Interviewer: The target is archease from Thermoprotei, and the binder is a nanobody.

Target sequence: MDTGTMGRIVEVEHTADVMYIVEAQSLEKLFEYAALGMFRYISPDLSRVSPIIGVELTCRGIDLENLLYRWLEDLIILHDTRGLVFSRFIVKGIYRVEEGGEQSYILKGFAAGERYDPRKHAPGIVVKAVTYSQMAIERVGDLWRVSIVLDI

Starting nanobody: EVQLVESGGGVVQPGGSLRLSCAASGFAFSSYRMYWYRQAAGIERELIAAIGIDGYTFYVDSVKGRFTISRDNSENTMYLQMNSLRAEDTGLYYCARPANRGFGYGPDYRMIWGQGTLVTVSS

A model of the two together, with the target as the first chain:
Amino acid sequence: MDTGTMGRIVEVEHTADVMYIVEAQSLEKLFEYAALGMFRYISPDLSRVSPIIGVELTCRGIDLENLLYRWLEDLIILHDTRGLVFSRFIVKGIYRVEEGGEQSYILKGFAAGERYDPRKHAPGIVVKAVTYSQMAIERVGDLWRVSIVLDI
Amino acid sequence: EVQLVESGGGVVQPGGSLRLSCAASGFAFSSYRMYWYRQAAGIERELIAAIGIDGYTFYVDSVKGRFTISRDNSENTMYLQMNSLRAEDTGLYYCARPANRGFGYGPDYRMIWGQGTLVTVSS
């Protein structure tokens, strides 16, 4: 006979957020640092992540914020689906394009890392998604700045 | 409990079309990025498409332009419209949800899978 607990308090997991700020001299660098910042949450010591597996990425967005959102989300997809942790990011270019009167942006980029190994890589947090609705890329003096919110 | 149930597979001639469905239950479907994978005989499952919470889409090069992923959050259902099918598209098609577990486990740890639906493209 299980006498059990007469009562209990059970904490239920709920959504949490973290936020970080990125500043850089160019949009390409802003996007690179945005990715680096996100992966520091995923694995806090990226110096232990060897950049031996490289992935080329092409992302499209309707504006710069949407493009940044898609850049970060595509990296999460690669992390989820291939088990990769990235430590090096190169944004080769961000290009404005126009087709049929519609303006959009294309990013050509590169990310490098390795398969996650819990004996080598520091454990971090699970990043479920990037929150797009609060993203705003600004000029602040001579720098670009963005605040990035991650759903964890 | 979390369940993903694929349907819509079948036999089709090259150049034909099929529409797959993934019915989801047991979780807040609208809060998750969702994936389609496929597995040909003797090969590991491969990612083919993803759809984000806000509806953005990602495709691997081999299906881009031929396949369209979509979702209907009111019906807790994800879809894969497959056009211009080729023999190499033959395989078992799975929908998947991120497991959102921590680190340190193999590839199967990262996803919650459906049972799969078979697509055969034969001449």

Where is the site?

Designer: It spans a helical face and neighbouring strands and loops. All structures and outcomes here come from computation, not experiment. Numbering is sequential along each chain, without an antibody scheme. Swaps are always in the nanobody.

Interviewer: How does the mutant D54G+T57A+F58Y+R110A fare?

Designer: In CDR2, Asp54 hydrogen-bonds to target Tyr69, Thr57 grazes Arg70, and Phe58 rests on Asp74 and Ile77. CDR3's Arg110 meets target Asp80 and Gly83. The mutant is predicted to bind far worse. No reliable pose emerges, so no single swap can be blamed. The start remains the running best.

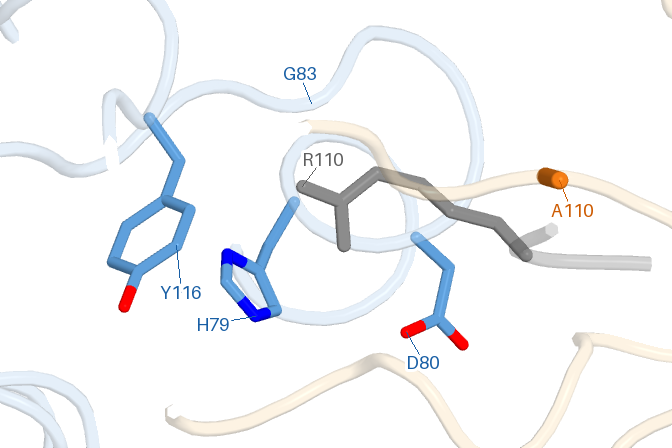
R110A near target His79, Asp80, Gly83 and Tyr116, with the old side chain gray, the new orange and target residues blue. Only one of the repeated predictions is pictured each time, with dashes for its possible hydrogen bonds; the discussion ignores those that don't recur across predictions.

Interviewer: What about N100Y+F103I in CDR3?

Designer: Asn100 touches target Val126 and Lys128, while Phe103 touches Ile42, Tyr116, Pro123 and Gly124. This pair comes out ahead in the prediction and becomes the running best. The pose shifts, with Tyr100 keeping the same partners and Ile103 meeting target Ile125. The tyrosine ring may cover that surface better, though the swaps aren't separated.

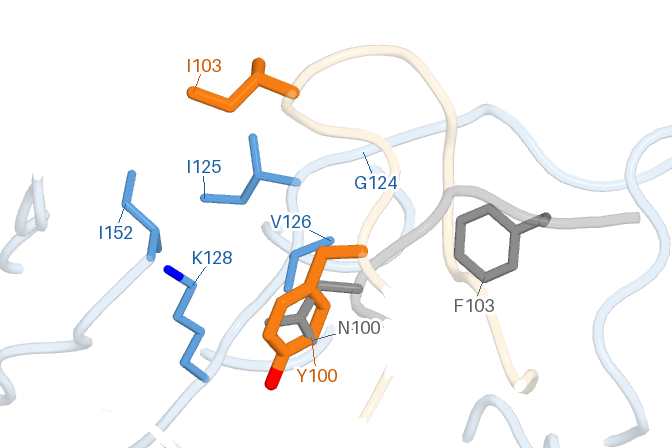
N100Y+F103I near target Ile125, Val126 and Lys128, with the old binder laid onto the new pose.

Interviewer: And I103R+Y109G?

Designer: Ile103 lies against target Ile125, and Tyr109 against Gly83 and Tyr116. The mutant is expected to be a stronger binder, so both swaps stay. Arg103 keeps target Ile125 and forms a backbone-to-backbone hydrogen bond with Val126, while binder Tyr100 bonds to target Asp80. The pose shifts again, which may matter more than the added charge.

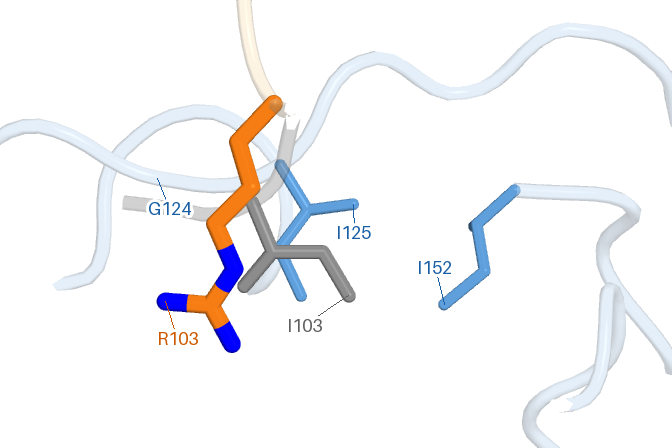
I103R beside target Gly124, Ile125 and Ile152.

Interviewer: What happens with G52S+D54E+Y56E+G104H?

Designer: Gly52 has no steady partner, and Asp54 and Gly104 only brush the target. Tyr56 contacts target Tyr69, Arg70, Glu73 and Asp74. Predicted to bind better, this becomes the running best. Ser52 hydrogen-bonds to target Tyr69, Glu54 leans on Tyr69 and Tyr132, and Glu56 bonds to Asn66 and Tyr132 and forms a salt bridge with Arg70. His104 stays peripheral, so the polar CDR2 network probably explains the gain.

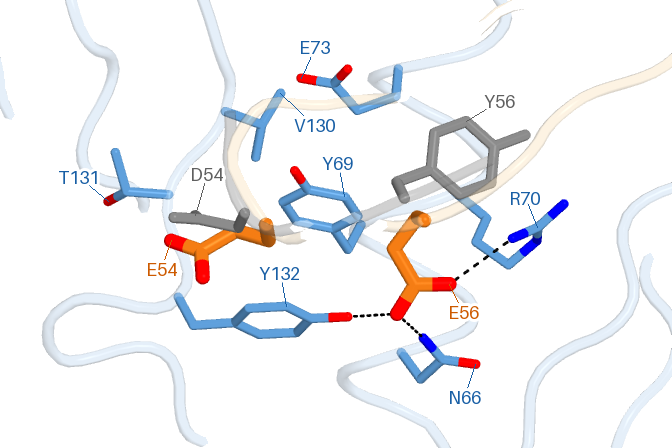
Y56E+D54E among target Asn66, Tyr69, Arg70 and Tyr132.

Interviewer: How about E56Y+Y100G?

Designer: Glu56 holds that salt bridge, and Tyr100 engages target Asp80, Val126 and Lys128. The mutant comes out far behind in the prediction. Tyr56 keeps the hydrogen bonds without the charge pair, Gly100 hardly reaches the target, and the pose moves. Either loss could be responsible.

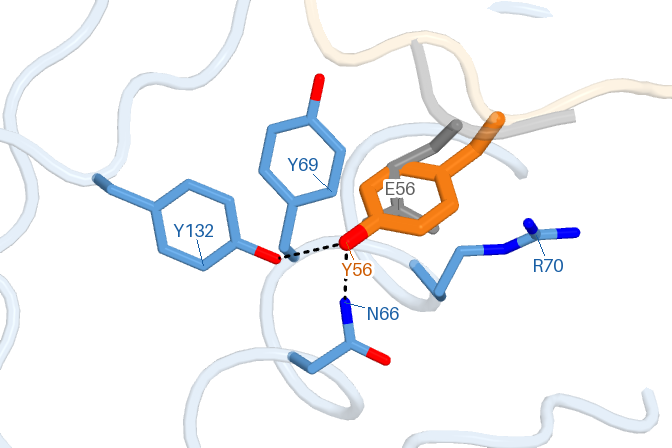
E56Y with target Asn66, Tyr69, Arg70 and Tyr132.

Interviewer: And S52T+F58H?

Designer: Ser52 bonds to target Tyr69, and Phe58 now spans Arg70, Glu73, Asp74 and Ile77. A much weaker binder is expected. Thr52 keeps its bond, but His58 retains only target Ile77. The smaller, more polar ring probably covers the helix poorly, though threonine could contribute.

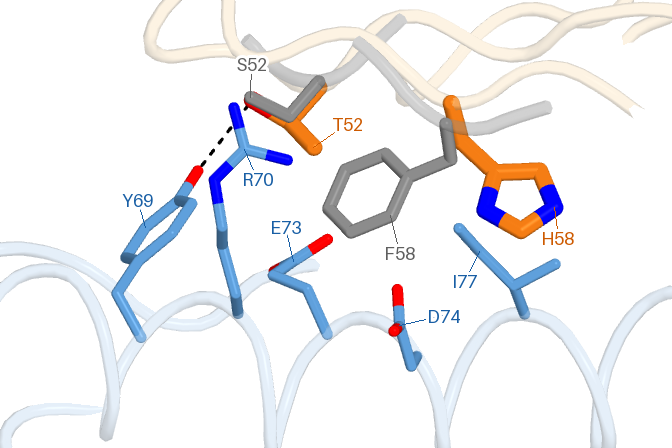
S52T+F58H against target Tyr69, Arg70, Glu73, Asp74 and Ile77.

Interviewer: What does E54L+H104T do?

Designer: Glu54 rests on target Tyr69 and Tyr132, and His104 skims Gly124 and Val126. Predicted binding is about the same, so the running best stands. Leu54 touches both tyrosines and Thr104 stays marginal, suggesting that position 54 doesn't need a charge.

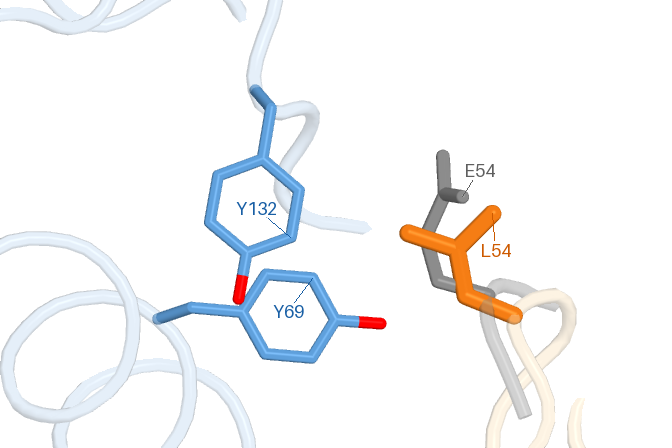
E54L beside target Tyr69 and Tyr132.

Interviewer: What about R110A alone?

Designer: Arg110 now hydrogen-bonds to target His79 and the backbone of His79 and Asp80, and touches Gly83. The mutant is predicted to bind far worse. Alanine makes none of those bonds, and binder Tyr100 loses its bond to target Asp80. Arginine's long reach seems to anchor CDR3.

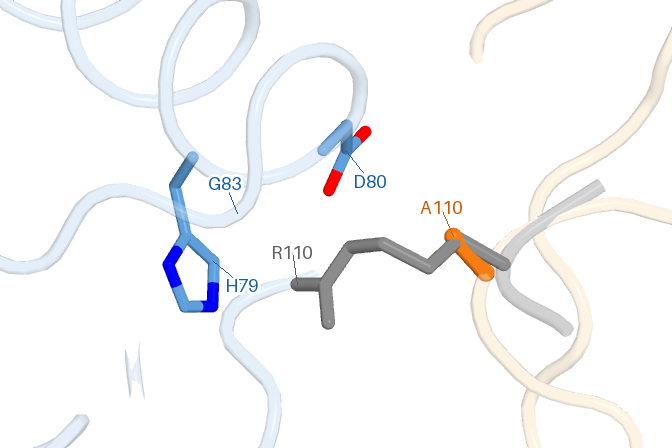
R110A with target His79, Asp80 and Gly83.

Interviewer: And P98S in CDR3?

Designer: Pro98 only grazes target Asp80. This one comes out behind in the prediction. Ser98 gains a hydrogen bond to that aspartate, but binder Tyr100 and Tyr105 lose theirs. Proline's rigidity may hold the loop in shape.

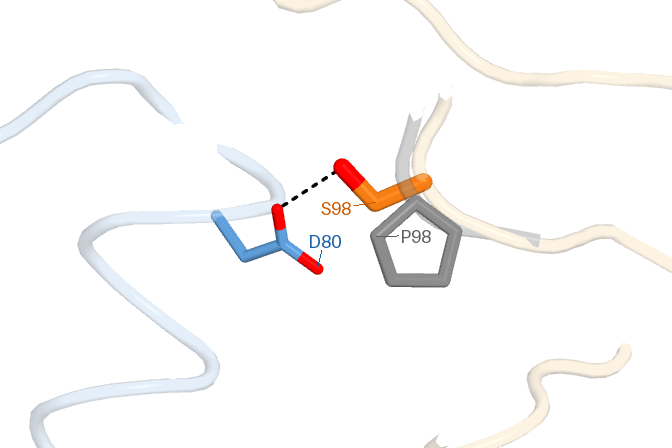
P98S beside target Asp80.

Interviewer: How does Y32A in CDR1 fare?

Designer: Tyr32 has no lasting target contact. The mutant is expected to be a weaker binder. Ala32 has none either, so direct contacts don't explain it; the ring might support neighbouring loops.

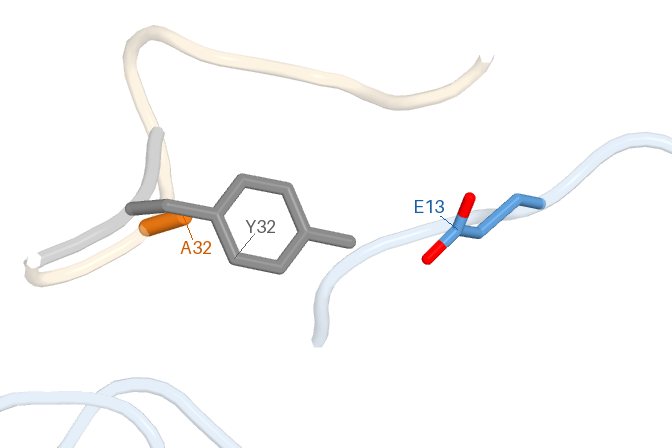
Y32A near target Glu13.

Interviewer: What about E56D+R103K?

Designer: Glu56 engages target Asn66, Tyr69, Arg70 and Tyr132, and Arg103 holds Ile125 and Val126. The prediction puts this mutant far behind. Asp56 keeps the salt bridge but trades its hydrogen bonds for one to target Tyr69, while Lys103 loses the backbone bond. Loosening at both places may add up.

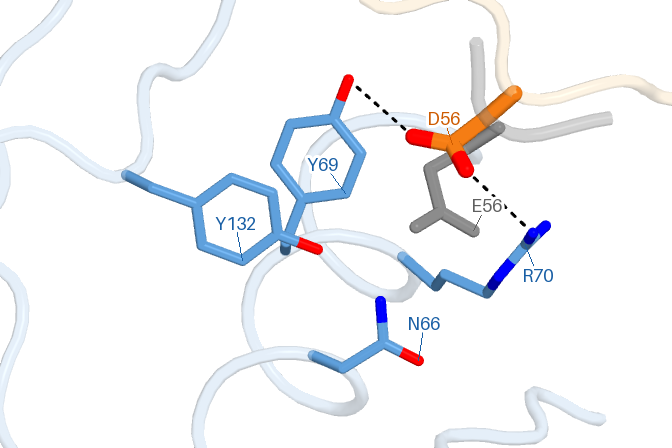
E56D among target Asn66, Tyr69, Arg70 and Tyr132.

Interviewer: And Y35H in CDR1?

Designer: Tyr35 sits against target Ile77, Asp80 and Thr81, hydrogen-bonding to the aspartate. Binding is predicted to be far worse, with no dependable pose. Histidine is probably too short to supply both the packing and the bond.

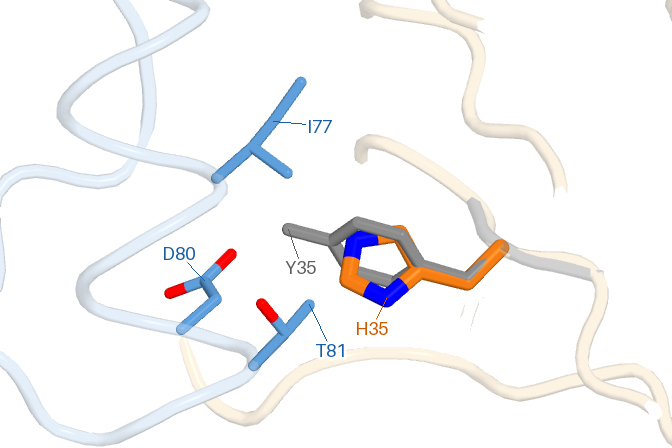
Y35H laid onto the earlier pose, with target Ile77, Asp80 and Thr81.

Interviewer: What does I53V do in CDR2?

Designer: Ile53 touches target Ala129. The mutant is predicted to bind better and becomes the running best. Val53 keeps that contact, binder Glu54 gains a backbone hydrogen bond to target Tyr69, and binder Pro98 and Tyr100 settle against target Asp80. A smaller side chain may let the loops sit closer.

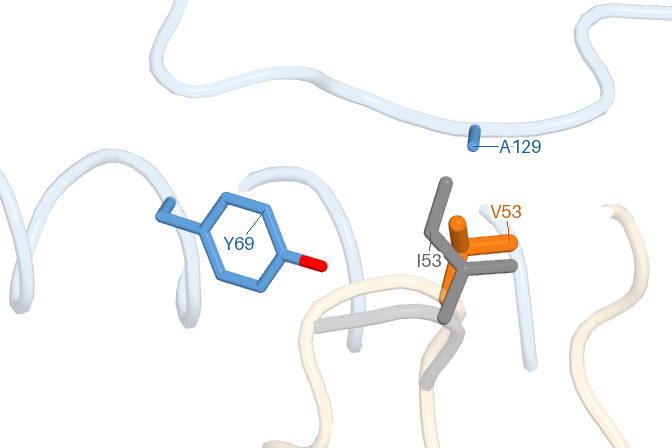
I53V with target Tyr69 and Ala129.

Interviewer: How about F58L+Y105W+R110Y+M111N?

Designer: Phe58 covers the target helix, Tyr105 and Arg110 bond around target Asp80, and Met111 touches Asp80 and Thr81. This is expected to be a much weaker binder. Leu58 and Asn111 largely lose contact, while Trp105 and Tyr110 lie near target Gly83 without the old hydrogen bonds. Bulk apparently can't replace those interactions, though no swap is isolated.

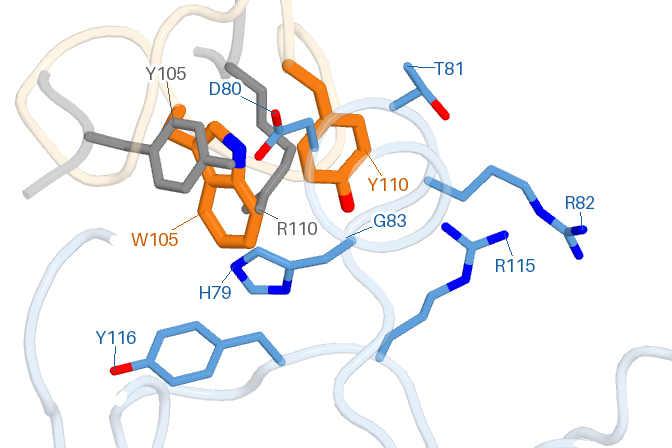
R110Y+Y105W near target His79, Thr81, Arg82, Gly83 and Tyr116.

Interviewer: And Y32H+E56D?

Designer: Tyr32 now brushes target Glu13 and Lys128, and Glu56 contacts Asn66, Tyr69 and Arg70. The pair comes out behind in the prediction. Asp56 keeps those interactions, while His32 has no steady partner. The contacts explain little, but the result echoes Y32A.

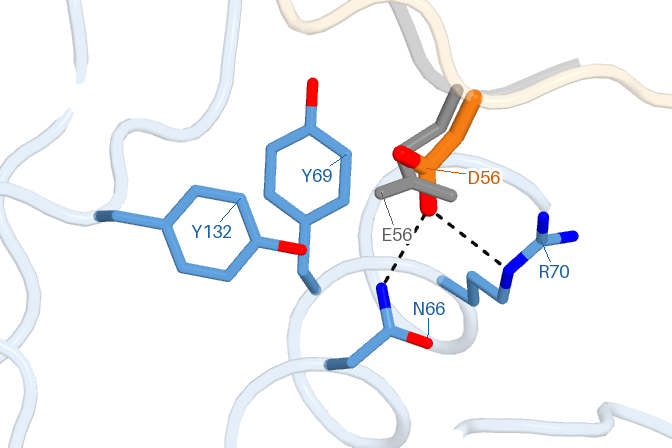
E56D beside target Asn66, Tyr69, Arg70 and Tyr132.

Interviewer: What happens with R33L+Y100F?

Designer: CDR1's Arg33 forms salt bridges with target Glu73 and Asp80, touches Ile76 and Ile77, and bonds to Lys128's backbone. Binder Tyr100 also bonds to target Asp80. The mutant is predicted to bind far worse and has no credible pose. Removing both charge and hydroxyl probably leaves the acidic patch poorly matched, though their shares are unknown.

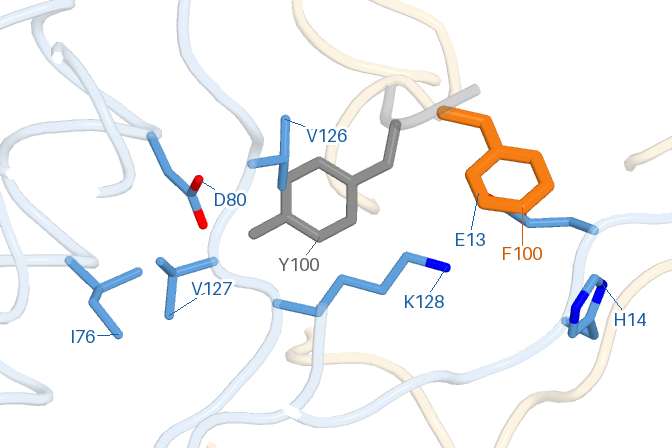
Y100F laid onto the earlier pose, near target Asp80, Val126 and Lys128.

Interviewer: Which design is best overall?

Designer: The one carrying G52S+I53V+D54E+Y56E+N100Y+F103R+G104H+Y109G. It is predicted to bind far better than the start, with a confidently modelled interface.

Final sequence: EVQLVESGGGVVQPGGSLRLSCAASGFAFSSYRMYWYRQAAGIERELIAAISVEGETFYVDSVKGRFTISRDNSENTMYLQMNSLRAEDTGLYYCARPAYRGRHYGPDGRMIWGQGTLVTVSS

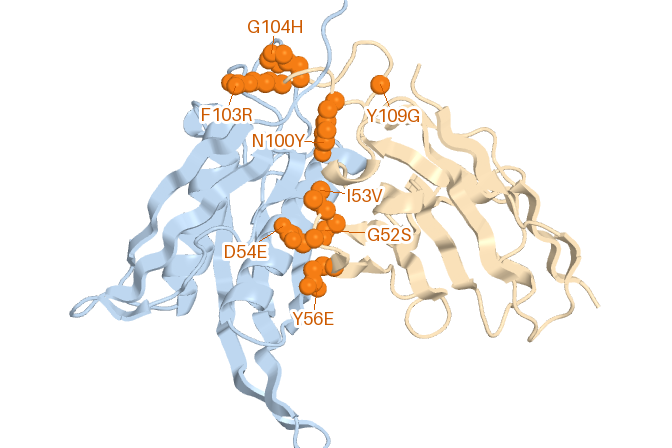
The final complex, target pale blue and binder pale orange, with side chains that differ from the start as orange spheres.

Interviewer: What does this target want from a binder?

Designer: The predictions favor positive charge and hydrogen-bond donors around target Glu73, His79 and Asp80, supplied by binder Arg33, Tyr35, Tyr100, Tyr105 and Arg110. Single swaps support Tyr35 and Arg110 most directly.

Judging from combined swaps, they also favor binder Phe58 across the helix, Glu56 opposite target Arg70, Ser52 beside target Tyr69, and Arg103 pairing backbones with target Val126. Binder position 53 prefers valine to isoleucine, while 54 and 104 tolerate some change.

They disfavor shortening the anchoring side chains or trading their hydrogen bonds for bulk. They also argue for keeping binder Tyr32 and Pro98, which touch little but may shape the loops.